# Stepwise changes to an antibody Fv against a DUF3024 protein

Target, the DUF3024 domain-containing protein of Actinopolymorpha pittospori: MTINDALGAVEARLAARRDTSETYARKLKDRLDGLYETKVYELGDTWAVQVRYPQDRTTWLTIRCVMYDDKPHWEWSRWLRSIADGDDLEAVVVYLRRLFAGQLT

Starting Fv, numbered sequentially along each chain: VH: EVKLLESGGGLVKPGGSLKLSCTASGIRVRYDVMSWVRQIPEKRLEWVASINVEGETAYPDSVAGRFTISRDNVRNILYLQMSSLRSEDTALYYCARTNGPSYWGQGTLVTVSS VL: DIVMTQAAFSNPVTLGTSASISCRSTKSLTNANGRPYLYWYLQKPGQSPQLLIYQLYRRASGVPNRFSSSGSGTDFTLRISRVEAEDVGVYYCAQNEEGRITFGGGTKLEIK

Here is the predicted structure of the unmutated complex.
Amino acid sequence: MTINDALGAVEARLAARRDTSETYARKLKDRLDGLYETKVYELGDTWAVQVRYPQDRTTWLTIRCVMYDDKPHWEWSRWLRSIADGDDLEAVVVYLRRLFAGQLT
Amino acid sequence: EVKLLESGGGLVKPGGSLKLSCTASGIRVRYDVMSWVRQIPEKRLEWVASINVEGETAYPDSVAGRFTISRDNVRNILYLQMSSLRSEDTALYYCARTNGPSYWGQGTLVTVSS
Amino acid sequence: DIVMTQAAFSNPVTLGTSASISCRSTKSLTNANGRPYLYWYLQKPGQSPQLLIYQLYRRASGVPNRFSSSGSGTDFTLRISRVEAEDVGVYYCAQNEEGRITFGGGTKLEIK
């Protein structure tokens, strides 16, 4: 394996992680459509979904799809507090319902 | 591969100031929770500063008002500005990414002595 | 702030047997979804802390499965099966509440 081959392999792995994060973020946006106003966008080396706060239209919650050990996780972007495993879209919905109802500590 | 490299440590007199730097690669400091943690040799680890994705900061009472964490998102560098230094601030200072699986640098030594 | 408490020394163990290291917090570490922000580190002399476990039960990359973590509420345990000489060092627990991190005092693993 040459140095150029090793660099190309690293670049391919990074691109695959970003593409996987995008797939999960778009799935989350699709699941949230009709429930909340959302945006999906690239955020650094990940993808994120913003959810407009129903009670304060100037406020957005940003949820990142973070890849840890090649596995997706949904994390709140402020302090990257874990919300759910990335394949559990329903857990994110439950979290948002509790958060917006004032039931989270 | 994530790498964090601290620099800027050294000898400073009580009441003095020092600015530590942490050059990061493999992560972008803008998109993670970054922290400074210090350790006196053979003593417990002590957290001293964090900065989140939105630029909010947190400090323990022991350094609040004297230390400021900041970052340069373009150069991918984390900073710790220390002022009004005391002998008890003498420690090895680590830069860390502290969300999810954490990563730590090797540390930079700050010695506060007259 | 949340105080994390560890004994300074483990119960001495024979190489090849199991060790347990305890950690207690002054406040329950369960987040809204029941996902604790508890970390375990090993620090060997002259080295930076090495991550073993994050978020209570997730092993960091490259950490062997003989390391495991359990607990809930305020009481947590790191278990090391088949202790090896390379496991000698100081073990720290830590919690992270919105960027505010507190560490236990460290527990030195003792070998008989």

All structures and binding outcomes described here were computed predictions, not experimental observations.

## 1. Heavy-chain V53Y and light-chain G99M

Heavy-chain V53Y with light-chain G99M ranked lower than the starting design, which remained the baseline. Heavy-chain V53 had rested on target L80 and shared a backbone hydrogen bond with target R78, while light-chain G99 had grazed target W79. The variant could not be placed reliably, possibly because of the added bulk.

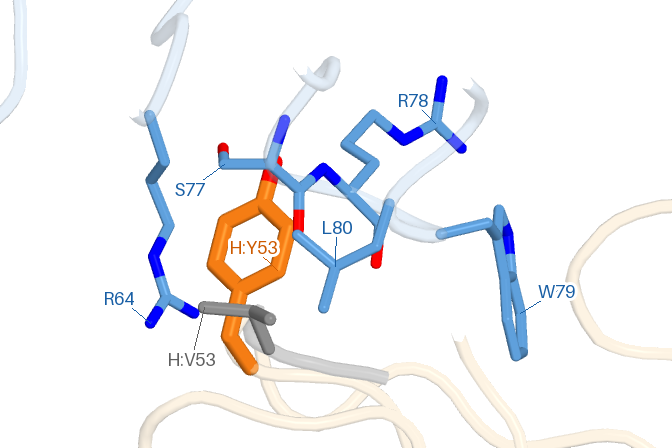
Heavy-chain V53Y overlaid on the baseline pose, with the old side chain gray, the new one orange and target R64, R78 and L80 among the residues in blue. Throughout, dashed lines are the polar contacts of just the one model drawn; only those that persist from model to model count as bonds in the text.

## 2. Heavy-chain V53L, N99V and light-chain E98W

Heavy-chain V53L and N99V with light-chain E98W gave a better predicted binder, the new baseline. Light-chain W98 gave up a salt bridge to target R81 but spread across target W76, W79, R81 and T105, a surface that plausibly suited a broad aromatic ring. Heavy-chain L53 moved onto target S77, and N99V removed a hydrogen bond to target Y68. The pose also shifted, and no single change could be credited.

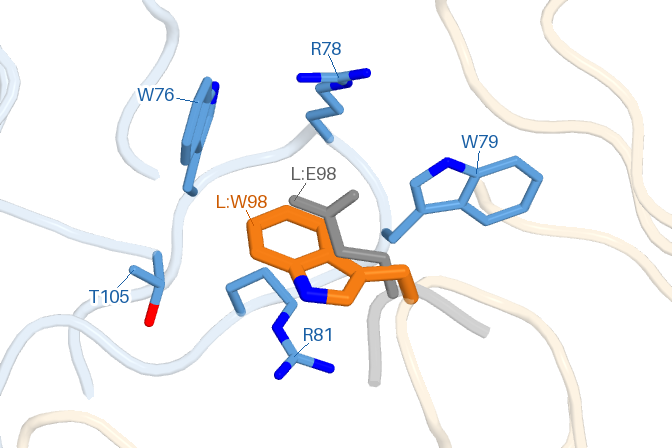
Light-chain E98W beside target W76, W79, R81 and T105.

## 3. Light-chain N33L, R35M and R58K

Light-chain N33L, R35M and R58K were computed to be strongly unfavorable and were discarded. The asparagine had hydrogen-bonded to target S82 and the I83 backbone, and both arginines had paired with target D85. No dependable pose emerged, but leucine and methionine lack the groups needed for such bonds.

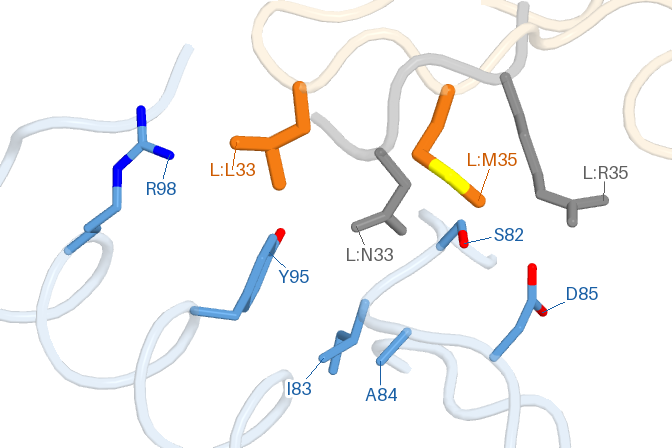
Light-chain N33L and R35M overlaid on the baseline pose near target S82, I83 and D85.

## 4. Heavy-chain E56P, G100S and light-chain R58Y, S61H

Heavy-chain E56P and G100S with light-chain R58Y and S61H ranked far below the baseline. The replaced glutamate and arginine had formed salt bridges with target R78 and D85, respectively, and the glycine backbone had bonded to target Y68. Losing those charges may have mattered, although the new geometry was uncertain.

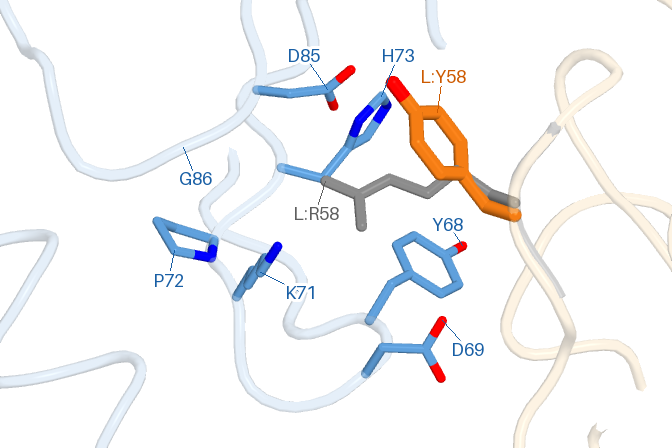
Light-chain R58Y overlaid on the baseline pose near target H73 and D85.

## 5. Light-chain R58N, S61M and G99E

Light-chain R58N, S61M and G99E were predicted to destabilize the complex greatly and were dropped. They removed a positive partner of target D85 and introduced an acid near target W79, while the serine had made no lasting contact. Without a trustworthy pose, the cause remained open.

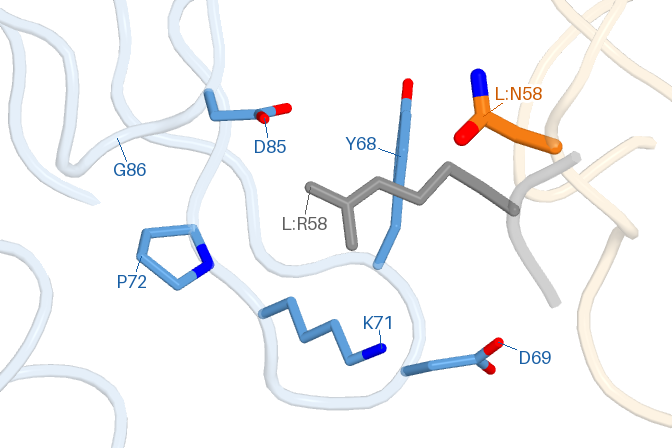
Light-chain R58N with target Y68, D69 and D85.

## 6. Heavy-chain G100P and light-chain N33L

Heavy-chain G100P with light-chain N33L was a much poorer predicted binder than the baseline. Its placement was unresolved. Proline may have distorted the backbone that had bonded to target Y68, and leucine could not reproduce the asparagine's hydrogen bonds to target S82 and I83.

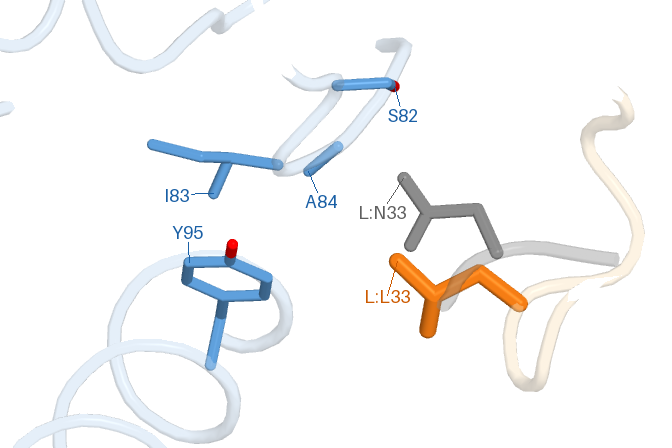
Light-chain N33L overlaid on the baseline pose near target S82 and I83.

## 7. Light-chain A32L and R58Y

Light-chain A32L and R58Y ranked lower and were not kept. The alanine had touched target Y95, whereas leucine lay against target S82, I83 and A84. Tyrosine reached target D69, K71 and H73, but this packing perhaps failed to repay the lost salt bridge to target D85.

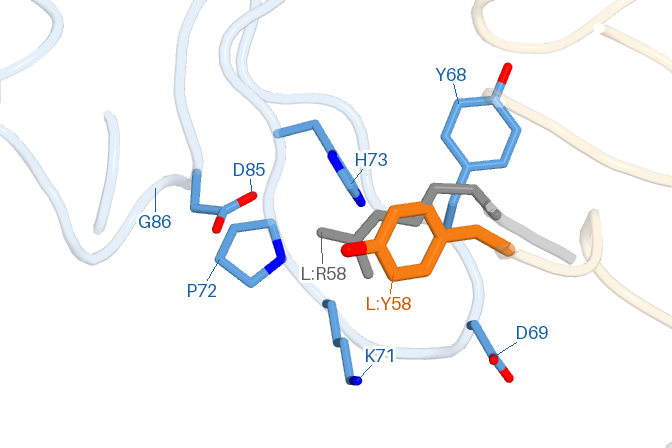
Light-chain R58Y among target D69, K71, H73 and D85.

## 8. Heavy-chain N52W and light-chain Y54D, G99F

Heavy-chain N52W with light-chain Y54D and G99F was computed to be highly unfavorable, leaving the baseline in place. The asparagine and glycine had bordered target W79, and the tyrosine had leaned on target Y68. No reliable pose was found, but crowding at target W79 or lost packing at Y68 could have contributed.

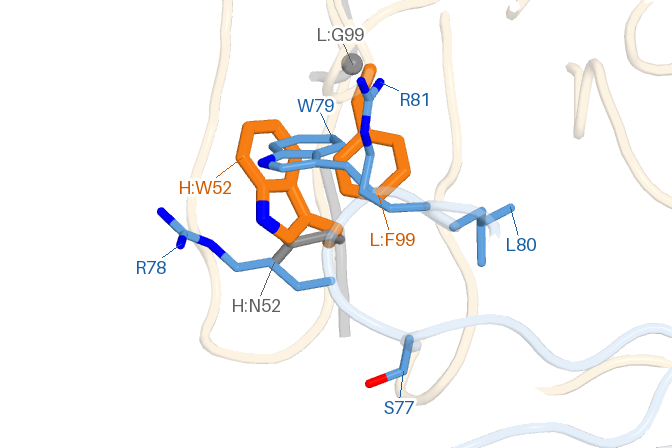
Light-chain G99F and heavy-chain N52W overlaid on the baseline pose around target R78, W79 and L80.

## 9. Light-chain A32F and N96D

Light-chain A32F and N96D were predicted to stabilize the complex and were carried forward. Where alanine had met only target Y95, phenylalanine also covered V94, R98 and L104. Aspartate retained the backbone hydrogen bond to target R81 and added a salt bridge. Both nonpolar burial and charge pairing may have helped.

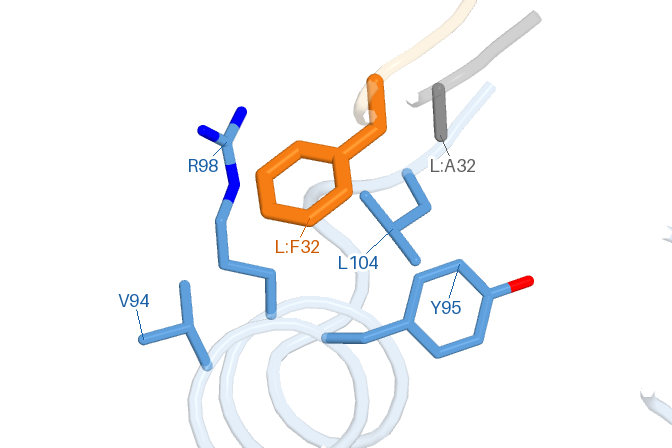
Light-chain A32F beside target V94, Y95, R98 and L104.

## 10. Heavy-chain S102T and light-chain E97D

Heavy-chain S102T with light-chain E97D ranked about level with the baseline, which was retained. Both changes were conservative and peripheral: neither serine nor threonine engaged the target steadily, and either acid only brushed target R81.

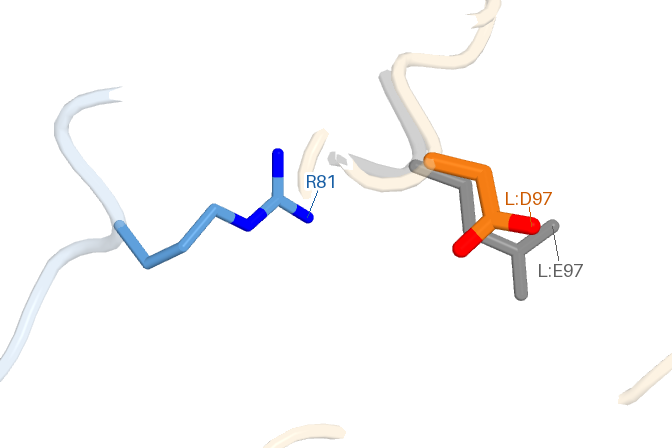
Light-chain E97D near target R81.

## 11. Heavy-chain Y31H and light-chain R35H, W98Y

Heavy-chain Y31H with light-chain R35H and W98Y ranked far lower and was rejected. Heavy-chain H31 no longer reached target L43, and light-chain H35 lost both target A84 and the D85 salt bridge. Light-chain Y98 bonded to the target T105 backbone but left W76. The smaller side chains apparently gave up more than they gained.

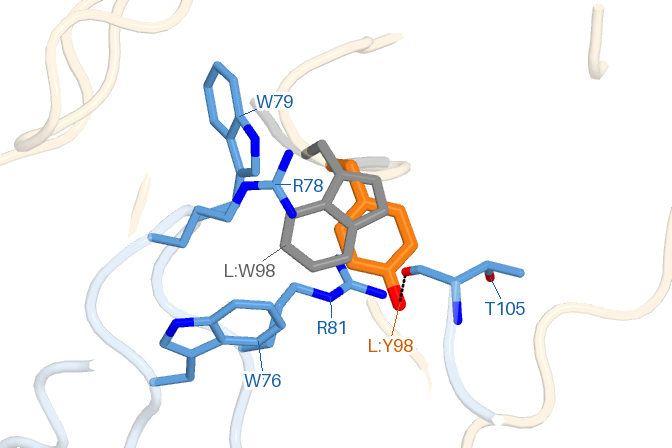
Light-chain W98Y with target W76, W79, R81 and T105.

## 12. Heavy-chain N52G and A58V

Heavy-chain N52G and A58V were computed to be favorable and entered the baseline. Packing against target W79 passed from heavy-chain position 52 to 58, where valine probably offered the indole a better nonpolar partner. The gain came despite a lost salt bridge between heavy-chain E56 and target R78.

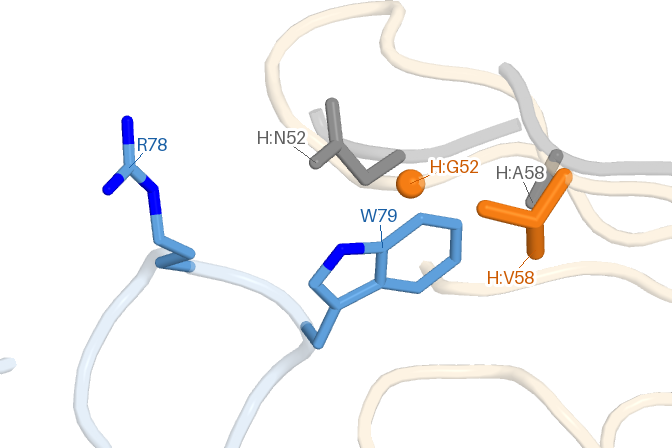
Heavy-chain N52G and A58V beside target R78 and W79.

## 13. Heavy-chain R28G, V99L and light-chain Y37S

Heavy-chain R28G and V99L with light-chain Y37S produced a poorer predicted binder and were set aside. The arginine had paired with target D45, and the valine had contacted target L80. The tyrosine had lain along target R81 and S82, bonding to the latter's backbone. None of the replacements held a steady contact, so any could have contributed.

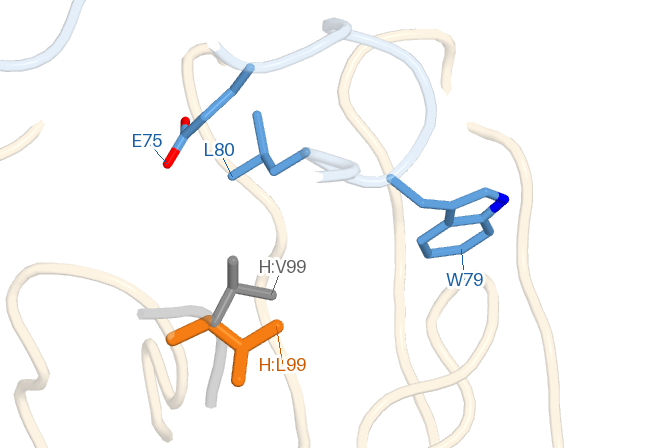
Heavy-chain V99L with target E75, W79 and L80.

## 14. Heavy-chain D32N, S102T and light-chain P36A, E97D

Heavy-chain D32N and S102T with light-chain P36A and E97D ranked higher, and all were adopted. Their own contacts, marginal at most, did not explain this. Elsewhere, heavy-chain L53 regained target L80, light-chain R35 bonded to target S82, and heavy-chain R97 no longer sat close to the like-charged target R64. Since S102T and E97D had been neutral together in step 10, D32N or P36A may have acted indirectly.

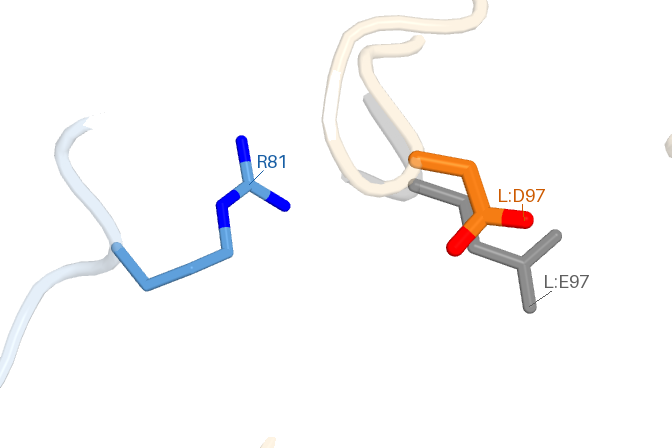
Light-chain E97D beside target R81.

## 15. Heavy-chain G52T, T57S and G100A

Heavy-chain G52T, T57S and G100A were predicted to destabilize the complex severely and were not retained. The new threonine increased contact with target W79, serine lost a faint one, and alanine only skimmed target Y68 and E75. These differences hardly explained so large a loss, though either glycine may have allowed a backbone shape that other residues resist.

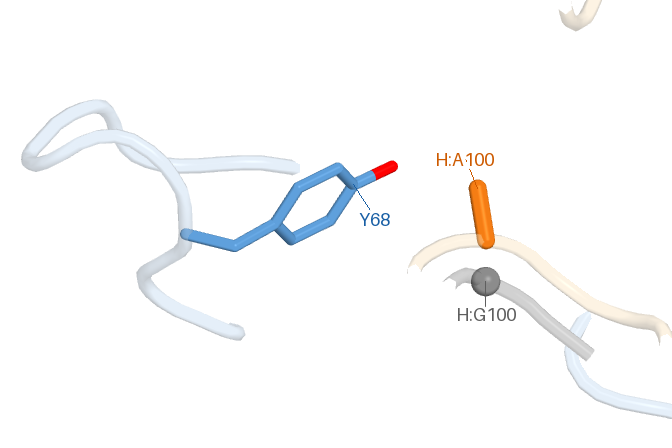
Heavy-chain G100A near target Y68.

## 16. Heavy-chain S50N, G100N and light-chain D96E

Heavy-chain S50N and G100N with light-chain D96E gave a far poorer predicted binder than the baseline. The positions kept their respective contacts with target W79, Y68 and R81, leaving the cause unclear. Larger side chains may have displaced neighbors, as light-chain N33 lost its bond to target I83 and light-chain W98 left target R78.

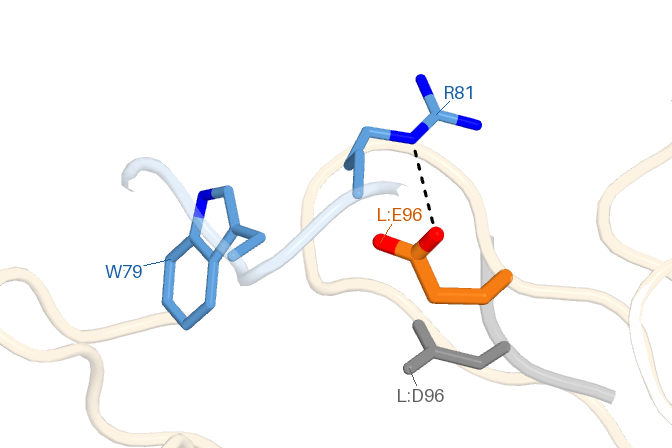
Light-chain D96E with target W79 and R81.

## 17. Heavy-chain L53N and light-chain Y37R

Heavy-chain L53N with light-chain Y37R was computed to be unfavorable, and the baseline stood. Asparagine stayed on target L80 and added a bond to the S77 backbone. The new arginine lost the tyrosine's hold on target S82 and approached target R81, whose salt bridge with light-chain D96 disappeared. Charge repulsion was a plausible cause.

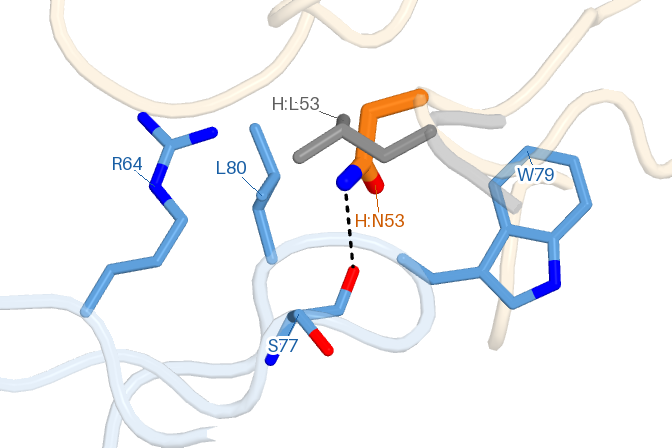
Heavy-chain L53N near target S77 and L80.

## 18. Heavy-chain V33P and light-chain N31G

Heavy-chain V33P with light-chain N31G ranked much lower and was discarded. Proline preserved the valine's contacts with target W79 and L80, and glycine lost only a glancing touch on target S82. The contacts offered little explanation, although both changes could have altered loop conformation.

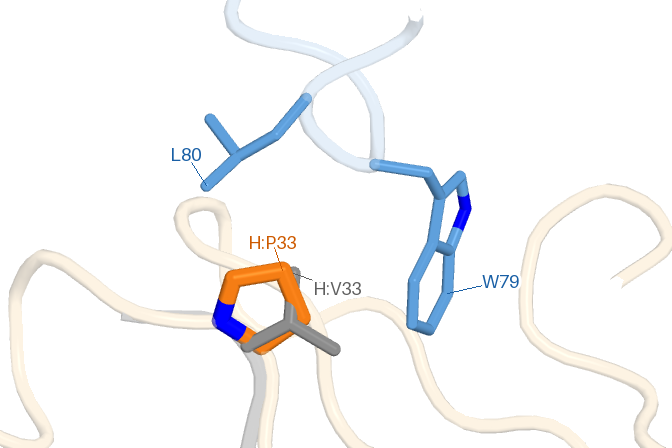
Heavy-chain V33P beside target W79 and L80.

## Final design and target preferences

The best design, from step 14, was a far better predicted binder than the start. It carried heavy-chain D32N, N52G, V53L, A58V, N99V and S102T, and light-chain A32F, P36A, N96D, E97D and E98W.

Final sequence: VH: EVKLLESGGGLVKPGGSLKLSCTASGIRVRYNVMSWVRQIPEKRLEWVASIGLEGETVYPDSVAGRFTISRDNVRNILYLQMSSLRSEDTALYYCARTVGPTYWGQGTLVTVSS VL: DIVMTQAAFSNPVTLGTSASISCRSTKSLTNFNGRAYLYWYLQKPGQSPQLLIYQLYRRASGVPNRFSSSGSGTDFTLRISRVEAEDVGVYYCAQDDWGRITFGGGTKLEIK

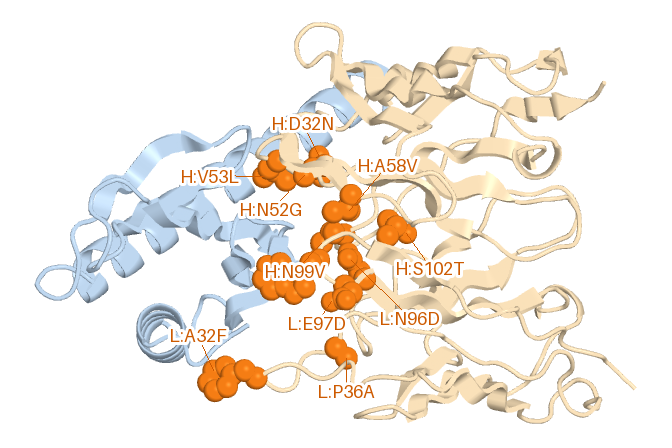
The final complex, with the target pale blue, the binder pale orange and side chains that differ from the start as orange spheres.

Because changes came in groups, preferences at single positions remained inferences. The predictions favored compact, mostly nonpolar side chains around target W79 and L80, supplied by heavy-chain V33, S50, L53, V58 and V99. They also favored aromatic rings at light-chain W98 against target W76 and W79, light-chain F32 against target R98 and L104, and heavy-chain Y31 against target L43 and G44.

Along target R81 to D85, the preferred partners were polar and came from the light chain: acidic D96 for target R81, Y37 and N33 for backbone hydrogen bonds to target S82 and I83, and basic R35 and R58 for target D85. The predictions disfavored combinations that removed these partners, placed positive charge beside target R81, introduced proline into the heavy-chain loops, or replaced the glycines at heavy-chain 52 and 100 or light-chain 99.